Side-chain replacements in a nanobody directed at tetratricopeptide repeat protein 19

The target was mitochondrial tetratricopeptide repeat protein 19, possibly a single domain of it. The site was largely helical and mixed nonpolar, polar and charged side chains.

Target sequence: MSDLATVLDLRGLHAEALALVRRAVDLSRSAGHPDQHVLLGNMAGILLHTGRLEDSVRFYLEALGLARQAGDQEAVDQIHLGLQEVKKRDQERKEKEEAAQK

Starting nanobody (VHH) sequence: DVQLVESGGGLVQAGGSLRVSCAASGRTSSLYNMGWFRQAPGKEREFVAAIILSADTTYYADSVKGRFTISRDSAKNTVYLQMNSLKPEDTAVYYCAASRFEPLYTDPDPETYYYWGQGTQVTVSS

The predicted pose of the binder on its target:
């Protein structure tokens, strides 16, 4: 399921990608999937790529909590890099908005 | 729990072609993408190409677009980099990399990849 959402995101099919992301998250939670934090992290990455920065942060933070509970340090490190990228893009957006007000 | 082994490096004359391979073993079902980076003497490691394993979606650095092709053989968990029209500037150690996570954008940073091979030398003579 996450593989299909990734393909759709990479081709600019944002609404379908988001719907698949939400369904995959719901199925993962109900099944108790052992790698749920990796799924949520990849969904946050798709949201980052589509410019949905606020939604991306929410998924990254949930993924981070689960990665820490799982003791999955690789995932913790990768999720932190994703959060840093969201912060960078949010700052760039604010700077462009300030420049446009001149 | 994932091992990456590169092969196929060597010496080739400018204008020639070379194919490097990366075989993945261990817990490869968790991998989301694989890619290639390179490092020339005295330079920083730079992105070359990546492929999303489930979709065969590919990304390329601007410096190699049109000359290099990344591909995979799903039956062997192997990723290839076909390098055509080679230039002396392509001389580098080529590293295979893999991650459980999607590249953060089209110009991925080495720190977003967790698994690395030992590298294979590619030398392009003029």

All structures and binding outcomes were computed, with no experimental measurements behind them. Numbering ran sequentially along each chain, not by an antibody scheme. Each trial altered the working design, meaning the best nanobody so far, in its binding loops (CDR1 to CDR3).

Trial 1. In CDR3, arginine 100 was changed to valine and tyrosine 114 to glutamine. On the target, Arg100 had touched Val38, made a backbone hydrogen bond to Asn42 and formed salt bridges with Asp72 and Glu74; Tyr114 had rested against Glu74. The predicted interface was far worse than the starting design's. No reliable pose emerged, plausibly because valine could not pair with the acidic residues.

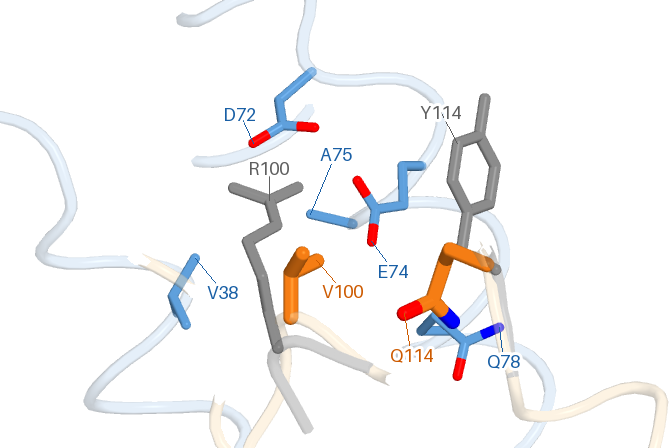
Arginine 100 to valine and tyrosine 114 to glutamine, overlaid on the earlier pose, with old side chains gray, new ones orange and target residues, including Asp72 and Glu74, blue. Only one of the repeated predictions is pictured each time, with dashes for its possible hydrogen bonds; the text counts only contacts that most of the models share.

Trial 2. Isoleucine 52 in CDR2, which had no steady contact, was changed to arginine, and tyrosine 114, beside target Glu74, to tryptophan. Binding was expected to be much weaker than the working design's. The nanobody could not be placed confidently, and the contacts did not reveal which larger side chain was responsible.

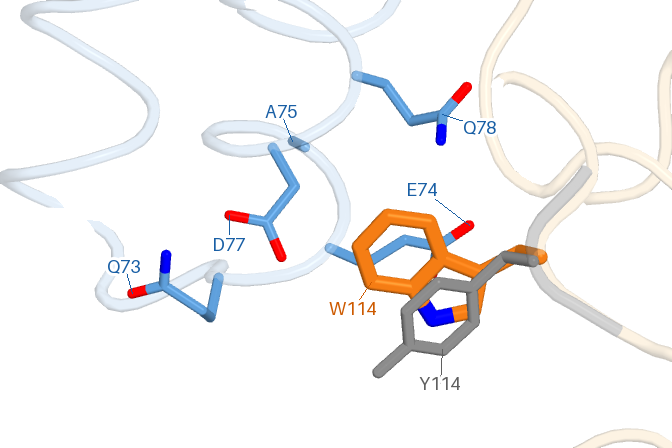
Tyrosine 114 to tryptophan, overlaid on the earlier pose near target Glu74 and Gln78.

Trial 3. Isoleucine 52 was changed to proline and tyrosine 115 to isoleucine. Tyr115, in CDR3, had touched and hydrogen-bonded to target Glu74. Against the working design, the variant ranked lower for predicted binding. Its pose was uncertain; losing the hydroxyl or constraining CDR2 with proline may have contributed.

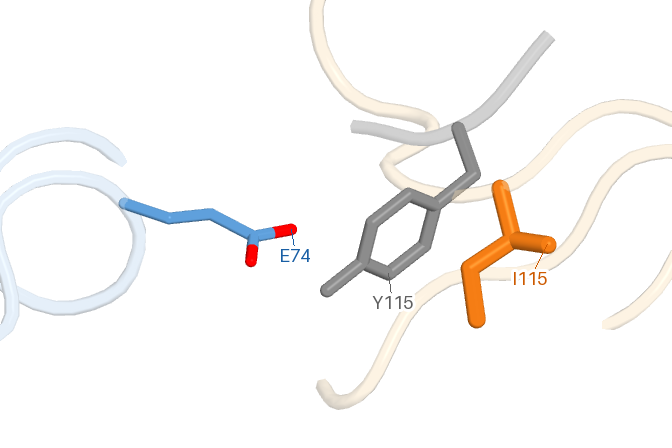
Tyrosine 115 to isoleucine beside target Glu74.

Trial 4. In CDR3, phenylalanine 101 was changed to asparagine and glutamate 102 to serine. Phe101 had nestled among target Val38, Gly41, Ala75 and Gln78, while Glu102 had hydrogen-bonded to target His49 and, through the backbone, Asn42. The modelled hold on the target loosened greatly. No dependable pose remained, perhaps because asparagine poorly suited the ring's largely nonpolar surroundings.

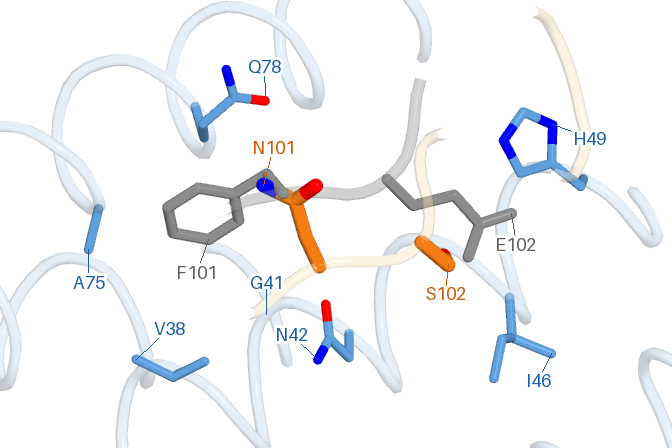
Phenylalanine 101 to asparagine and glutamate 102 to serine near target Val38, Asn42 and His49.

Trial 5. Tyrosine 32 in CDR1 was changed to tryptophan and serine 99 in CDR3 to glutamate. Tyr32 had lain against target Asn42, and Ser99 had grazed target Gln78. The computed interface was far poorer than the working design's. Placement was unreliable, possibly reflecting added bulk or negative charge near an acidic surface.

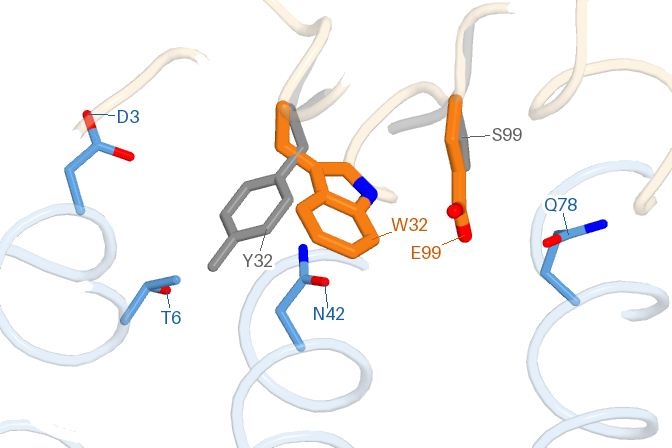
Tyrosine 32 to tryptophan and serine 99 to glutamate, overlaid on the earlier pose near target Asn42 and Gln78.

Trial 6. Arginine 100 was changed to histidine and phenylalanine 101 to leucine. Both had touched target Val38, with Arg100 also bridging to target Asp72 and Glu74. Much weaker binding was expected than for the working design. No clear pose formed; mostly neutral histidine probably could not sustain the salt bridges, and leucine offered less packing surface.

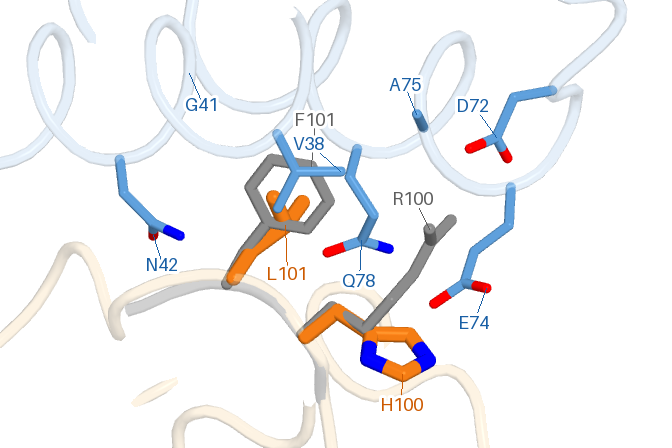
Arginine 100 to histidine and phenylalanine 101 to leucine, overlaid on the earlier pose near target Val38, Asp72 and Glu74.

Trial 7. Threonine 57 in CDR2, without a steady contact, was changed to isoleucine, and glutamate 102, bonded to target Asn42 and His49, to phenylalanine. The variant ranked higher for predicted binding and became the working design. In a shifted pose, Ile57 met target Gly12, while Phe102 kept the backbone bond and lay against target Leu13, Asn42, Ile46 and His49. Nanobody Tyr32 and Ser54 gained hydrogen bonds to target Glu16. Added nonpolar packing probably helped, although neither replacement was tested alone.

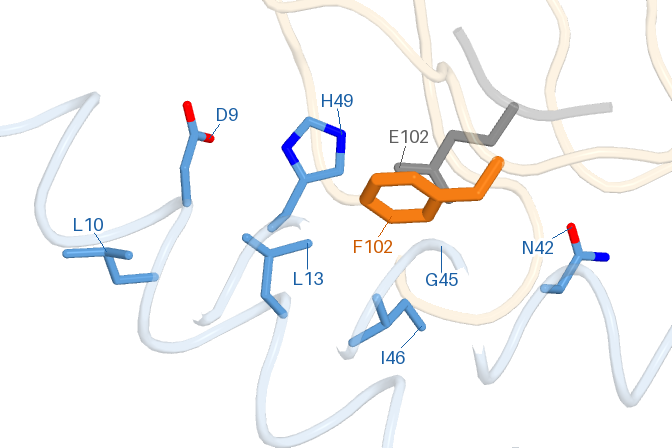
Glutamate 102 to phenylalanine among target Leu13, Asn42, Ile46 and His49.

Trial 8. Phenylalanine 102 and proline 103 were each changed to leucine. Phe102 had covered the patch around target Ile46, and Pro103 had made a backbone hydrogen bond to target His49. The predicted hold loosened sharply. The pose moved, leaving Leu102 only its backbone bond and Leu103 only glancing contacts, while nanobody Leu104 lost target His49, Leu81 and Gly82. The ring and the rigid proline may together have positioned the loop.

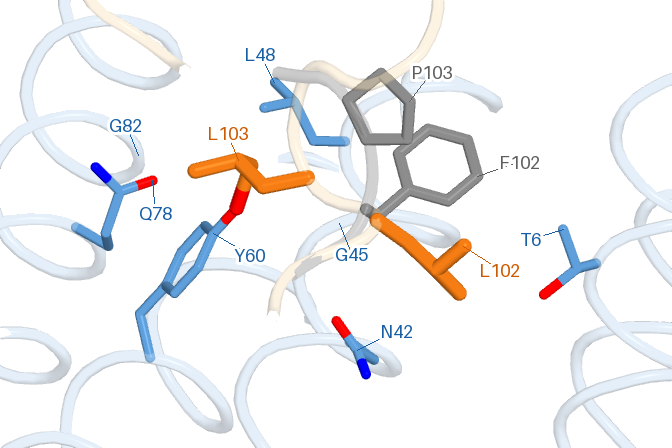
Phenylalanine 102 and proline 103 to leucine near target Asn42, Leu48 and Tyr60.

Trial 9. Arginine 100 was changed to serine and tyrosine 114 to arginine. Both had contacted target Glu74, Arg100 through a salt bridge. The modelled interface was far worse than the working design's. No trustworthy pose appeared, suggesting that arginine at 114 could not substitute for arginine at 100.

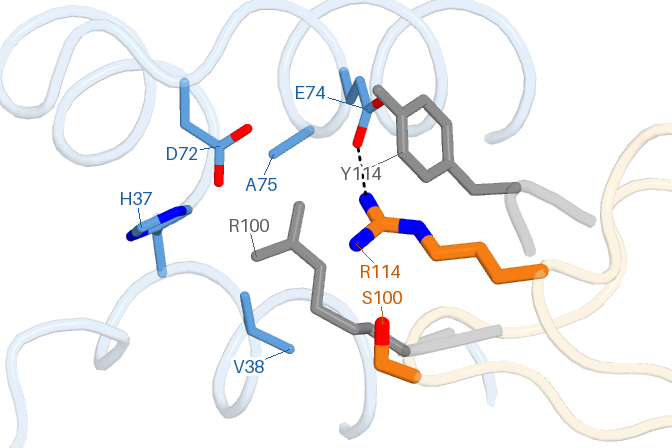
Arginine 100 to serine and tyrosine 114 to arginine near target Asp72 and Glu74.

Trial 10. Arginine 100, partner of target Asp72 and Glu74, was changed to lysine, and proline 103, bonded to target His49, to histidine. Expected binding fell far below the working design's. The pose was unresolved despite the retained charge, so arginine's branched hydrogen-bonding tip, proline's rigidity or both may have mattered.

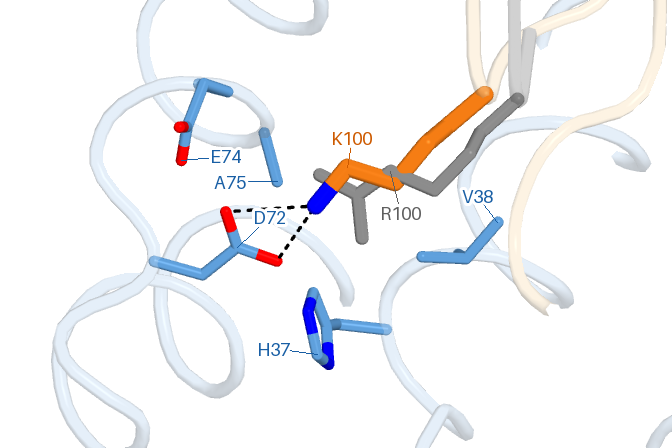
Arginine 100 to lysine near target Val38, Asp72 and Glu74.

Trial 11. Tyrosine 32 was changed to lysine and tyrosine 114 to glycine. On the target, Tyr32 had hydrogen-bonded to Glu16 and touched Leu20 and Asn42, while Tyr114 had touched Glu74. The variant ranked above the working design for predicted binding and replaced it. The pose shifted: Lys32 formed a salt bridge with target Asp3, Gly114 made little contact, and nanobody Phe101 reached target Ile79. These gains apparently outweighed lost packing against target Gly12, Leu13 and His49.

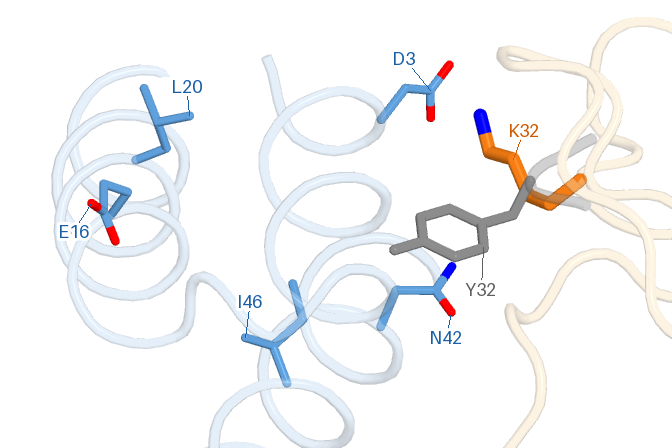
Tyrosine 32 to lysine near target Asp3, Glu16 and Asn42.

Trial 12. Serine 54 in CDR2, resting on target Asp3, was changed to asparagine, and phenylalanine 101, seated among target Val38, Ala75 and Ile79, to serine. The computed hold weakened greatly. No convincing pose remained, most plausibly because serine left the ring's space unfilled.

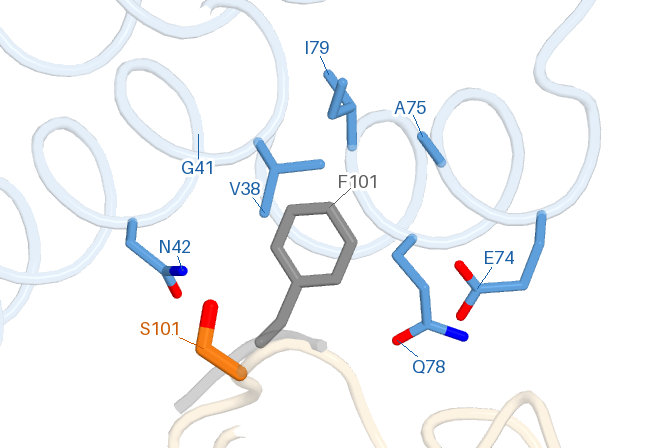
Phenylalanine 101 to serine, overlaid on the earlier pose near target Val38, Ala75 and Ile79.

Trial 13. Serine 54, against target Asp3, was changed to threonine, and serine 99, skimming target Gln78, to tyrosine. The predicted interface was much worse than the working design's. The nanobody had no reliable placement. As in trial 5, a larger residue at 99 may have crowded CDR3.

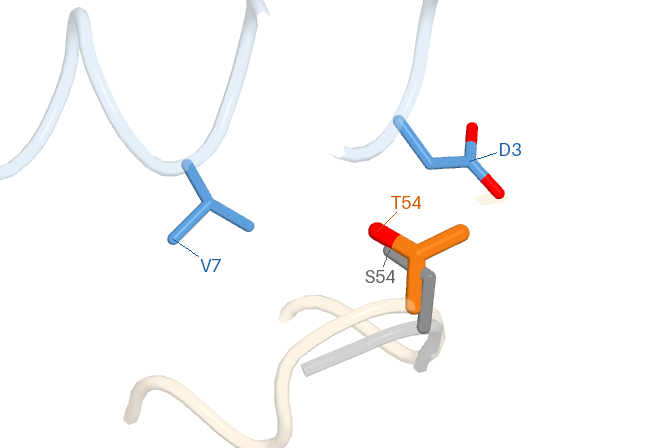
Serine 54 to threonine, overlaid on the earlier pose near target Asp3 and Val7.

Trial 14. Lysine 32 was changed to tyrosine and phenylalanine 102 to glutamate, both starting residues. Lys32 had paired with target Asp3, and Phe102 had touched target Thr6 and Asn42. Compared with the working design, the variant ranked lower for modelled binding. Tyr32 met target Thr6 and Asn42, while Glu102 hydrogen-bonded to target His49 but approached target Asp9. Charge repulsion and the lost salt bridge were likely causes.

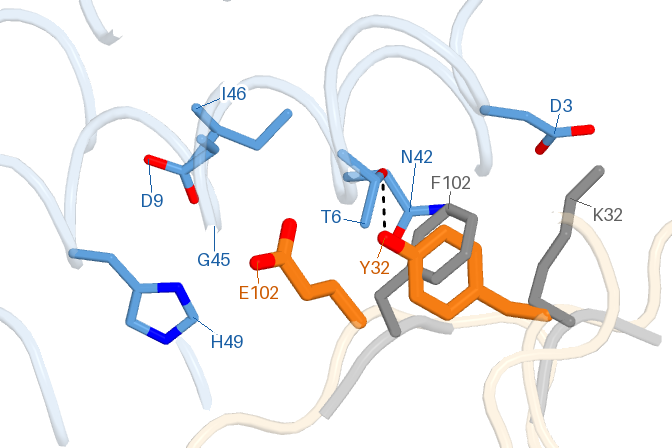
Lysine 32 to tyrosine and phenylalanine 102 to glutamate near target Asp3, Asp9 and His49.

Trial 15. Lysine 32, paired with target Asp3, was changed to serine, and phenylalanine 102, against target Thr6 and Asn42, to glutamine. The predicted hold slackened greatly. Ser32 only brushed target Asp3, which Gln102 now hydrogen-bonded to. Nanobody Arg100 lost target Val38 and Asn42, and Phe101 lost target Gly41, suggesting that CDR3 had been partly unseated.

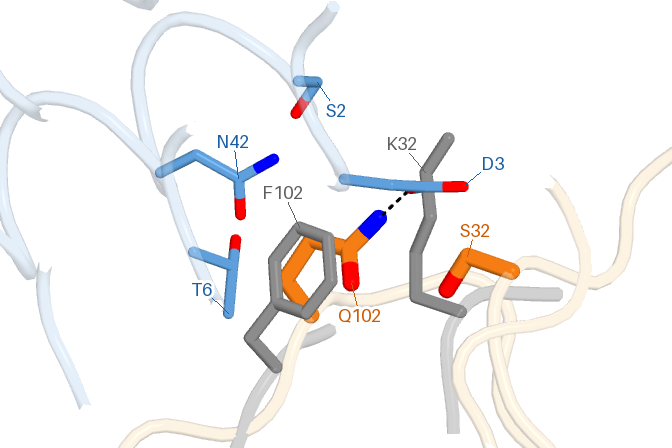
Lysine 32 to serine and phenylalanine 102 to glutamine near target Asp3, Thr6 and Asn42.

Trial 16. In CDR3, tyrosine 105 was changed to serine and glutamate 111 to arginine. On the target, Tyr105 had touched Glu85, while Glu111 had touched Leu81 and made a backbone hydrogen bond to Gln78. Binding was expected to be stronger, and the variant became the working design. Ser105 grazed target Leu4, Arg111 kept both contacts, and the backbone bond of nanobody Leu104 moved from target His49 to Arg89. The contacts did not clearly explain the gain, though positive charge may have suited the acidic target.

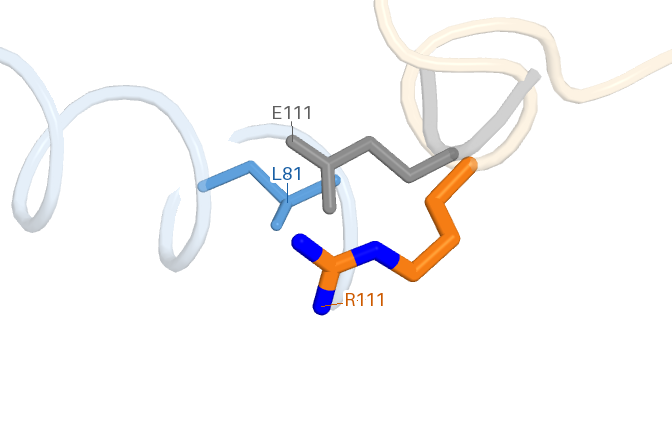
Glutamate 111 to arginine beside target Leu81.

Trial 17. Phenylalanine 102 and proline 103 were again each changed to leucine. Here Phe102 had touched target Asn42 and Ile46, and Pro103 had bonded to target His49. The computed interface was worse than the working design's. Both backbone bonds and the Ile46 contact survived, but the pose shifted and nanobody Leu104 lost target Glu85, again suggesting poorer loop positioning.

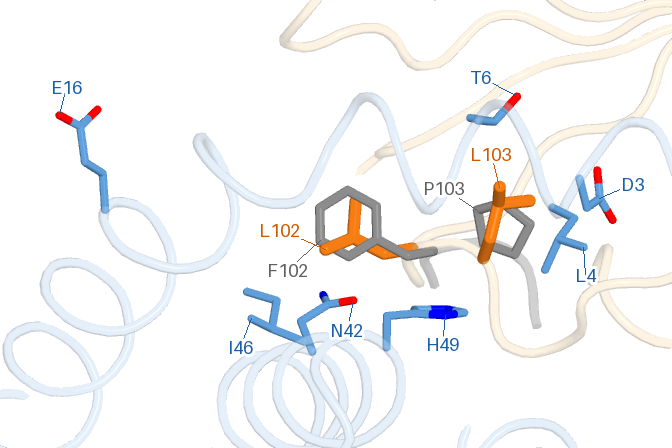
Phenylalanine 102 and proline 103 to leucine near target Asn42, Ile46 and His49.

Trial 18. In CDR3, arginine 100, bridging to target Asp72 and Glu74, was changed to phenylalanine, and threonine 112, lightly touching target Gln78 and Leu81, to valine. Expected binding was far weaker than the working design's. Val112 packed against both neighbours, but Phe100 kept only its backbone bond, and hydrogen bonds to target Gln78 and Arg89 disappeared elsewhere. The added packing apparently could not offset the lost salt bridges and bonds.

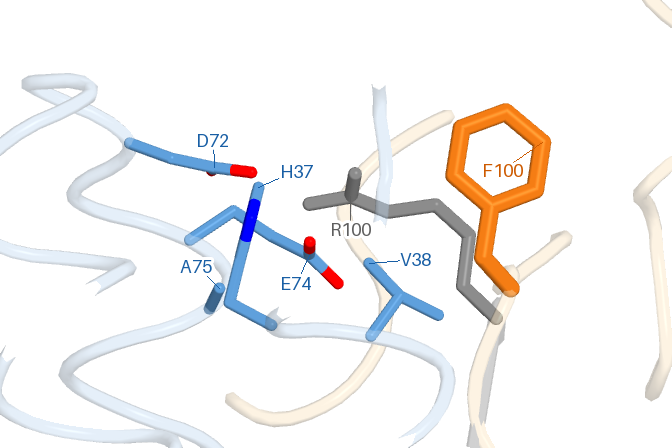
Arginine 100 to phenylalanine near target Val38, Asp72 and Glu74.

The best design came from trial 16 and carried Lys32, Ile57, Phe102, Ser105, Arg111 and Gly114. It ranked far above the start for predicted binding, with moderate confidence in its interface. In the final model, nanobody Arg27 paired with target Asp35, Ser54 hydrogen-bonded to target Glu16, and Ile52 and Ile57 touched target Leu8 and Val7, respectively. The earlier Lys32 salt bridge was not among its contacts.

Final sequence: DVQLVESGGGLVQAGGSLRVSCAASGRTSSLKNMGWFRQAPGKEREFVAAIILSADITYYADSVKGRFTISRDSAKNTVYLQMNSLKPEDTAVYYCAASRFFPLSTDPDPRTYGYWGQGTQVTVSS

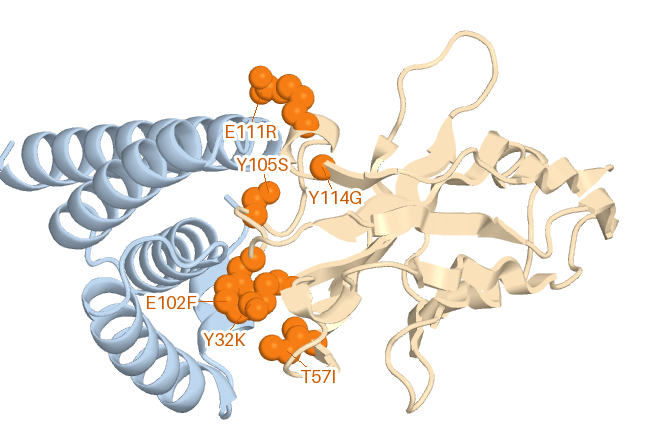
The final complex, with the target pale blue, the nanobody pale orange and side chains differing from the start as orange spheres.

The predictions favored an interface carried by nanobody residues 100 to 104, although paired replacements left individual contributions uncertain. They favored arginine at 100 for target Asp72 and Glu74, phenylalanine at 101 among target Val38, Gly41, Ala75 and Ile79, and phenylalanine at 102 against target Asn42 and Ile46. Proline at 103 appeared to position the backbone toward target His49, and leucine at 104, never varied, covered target Leu81 and Gly82. Around this core, the preferred nanobody had positive residues at 32 and 111, nonpolar ones at 52 and 57, and small ones at 105 and 114. The changes to avoid, as modelled, were replacing Arg100, Phe101 or Pro103, enlarging Ser99, and trading the ring at 102 for a smaller, polar or acidic side chain.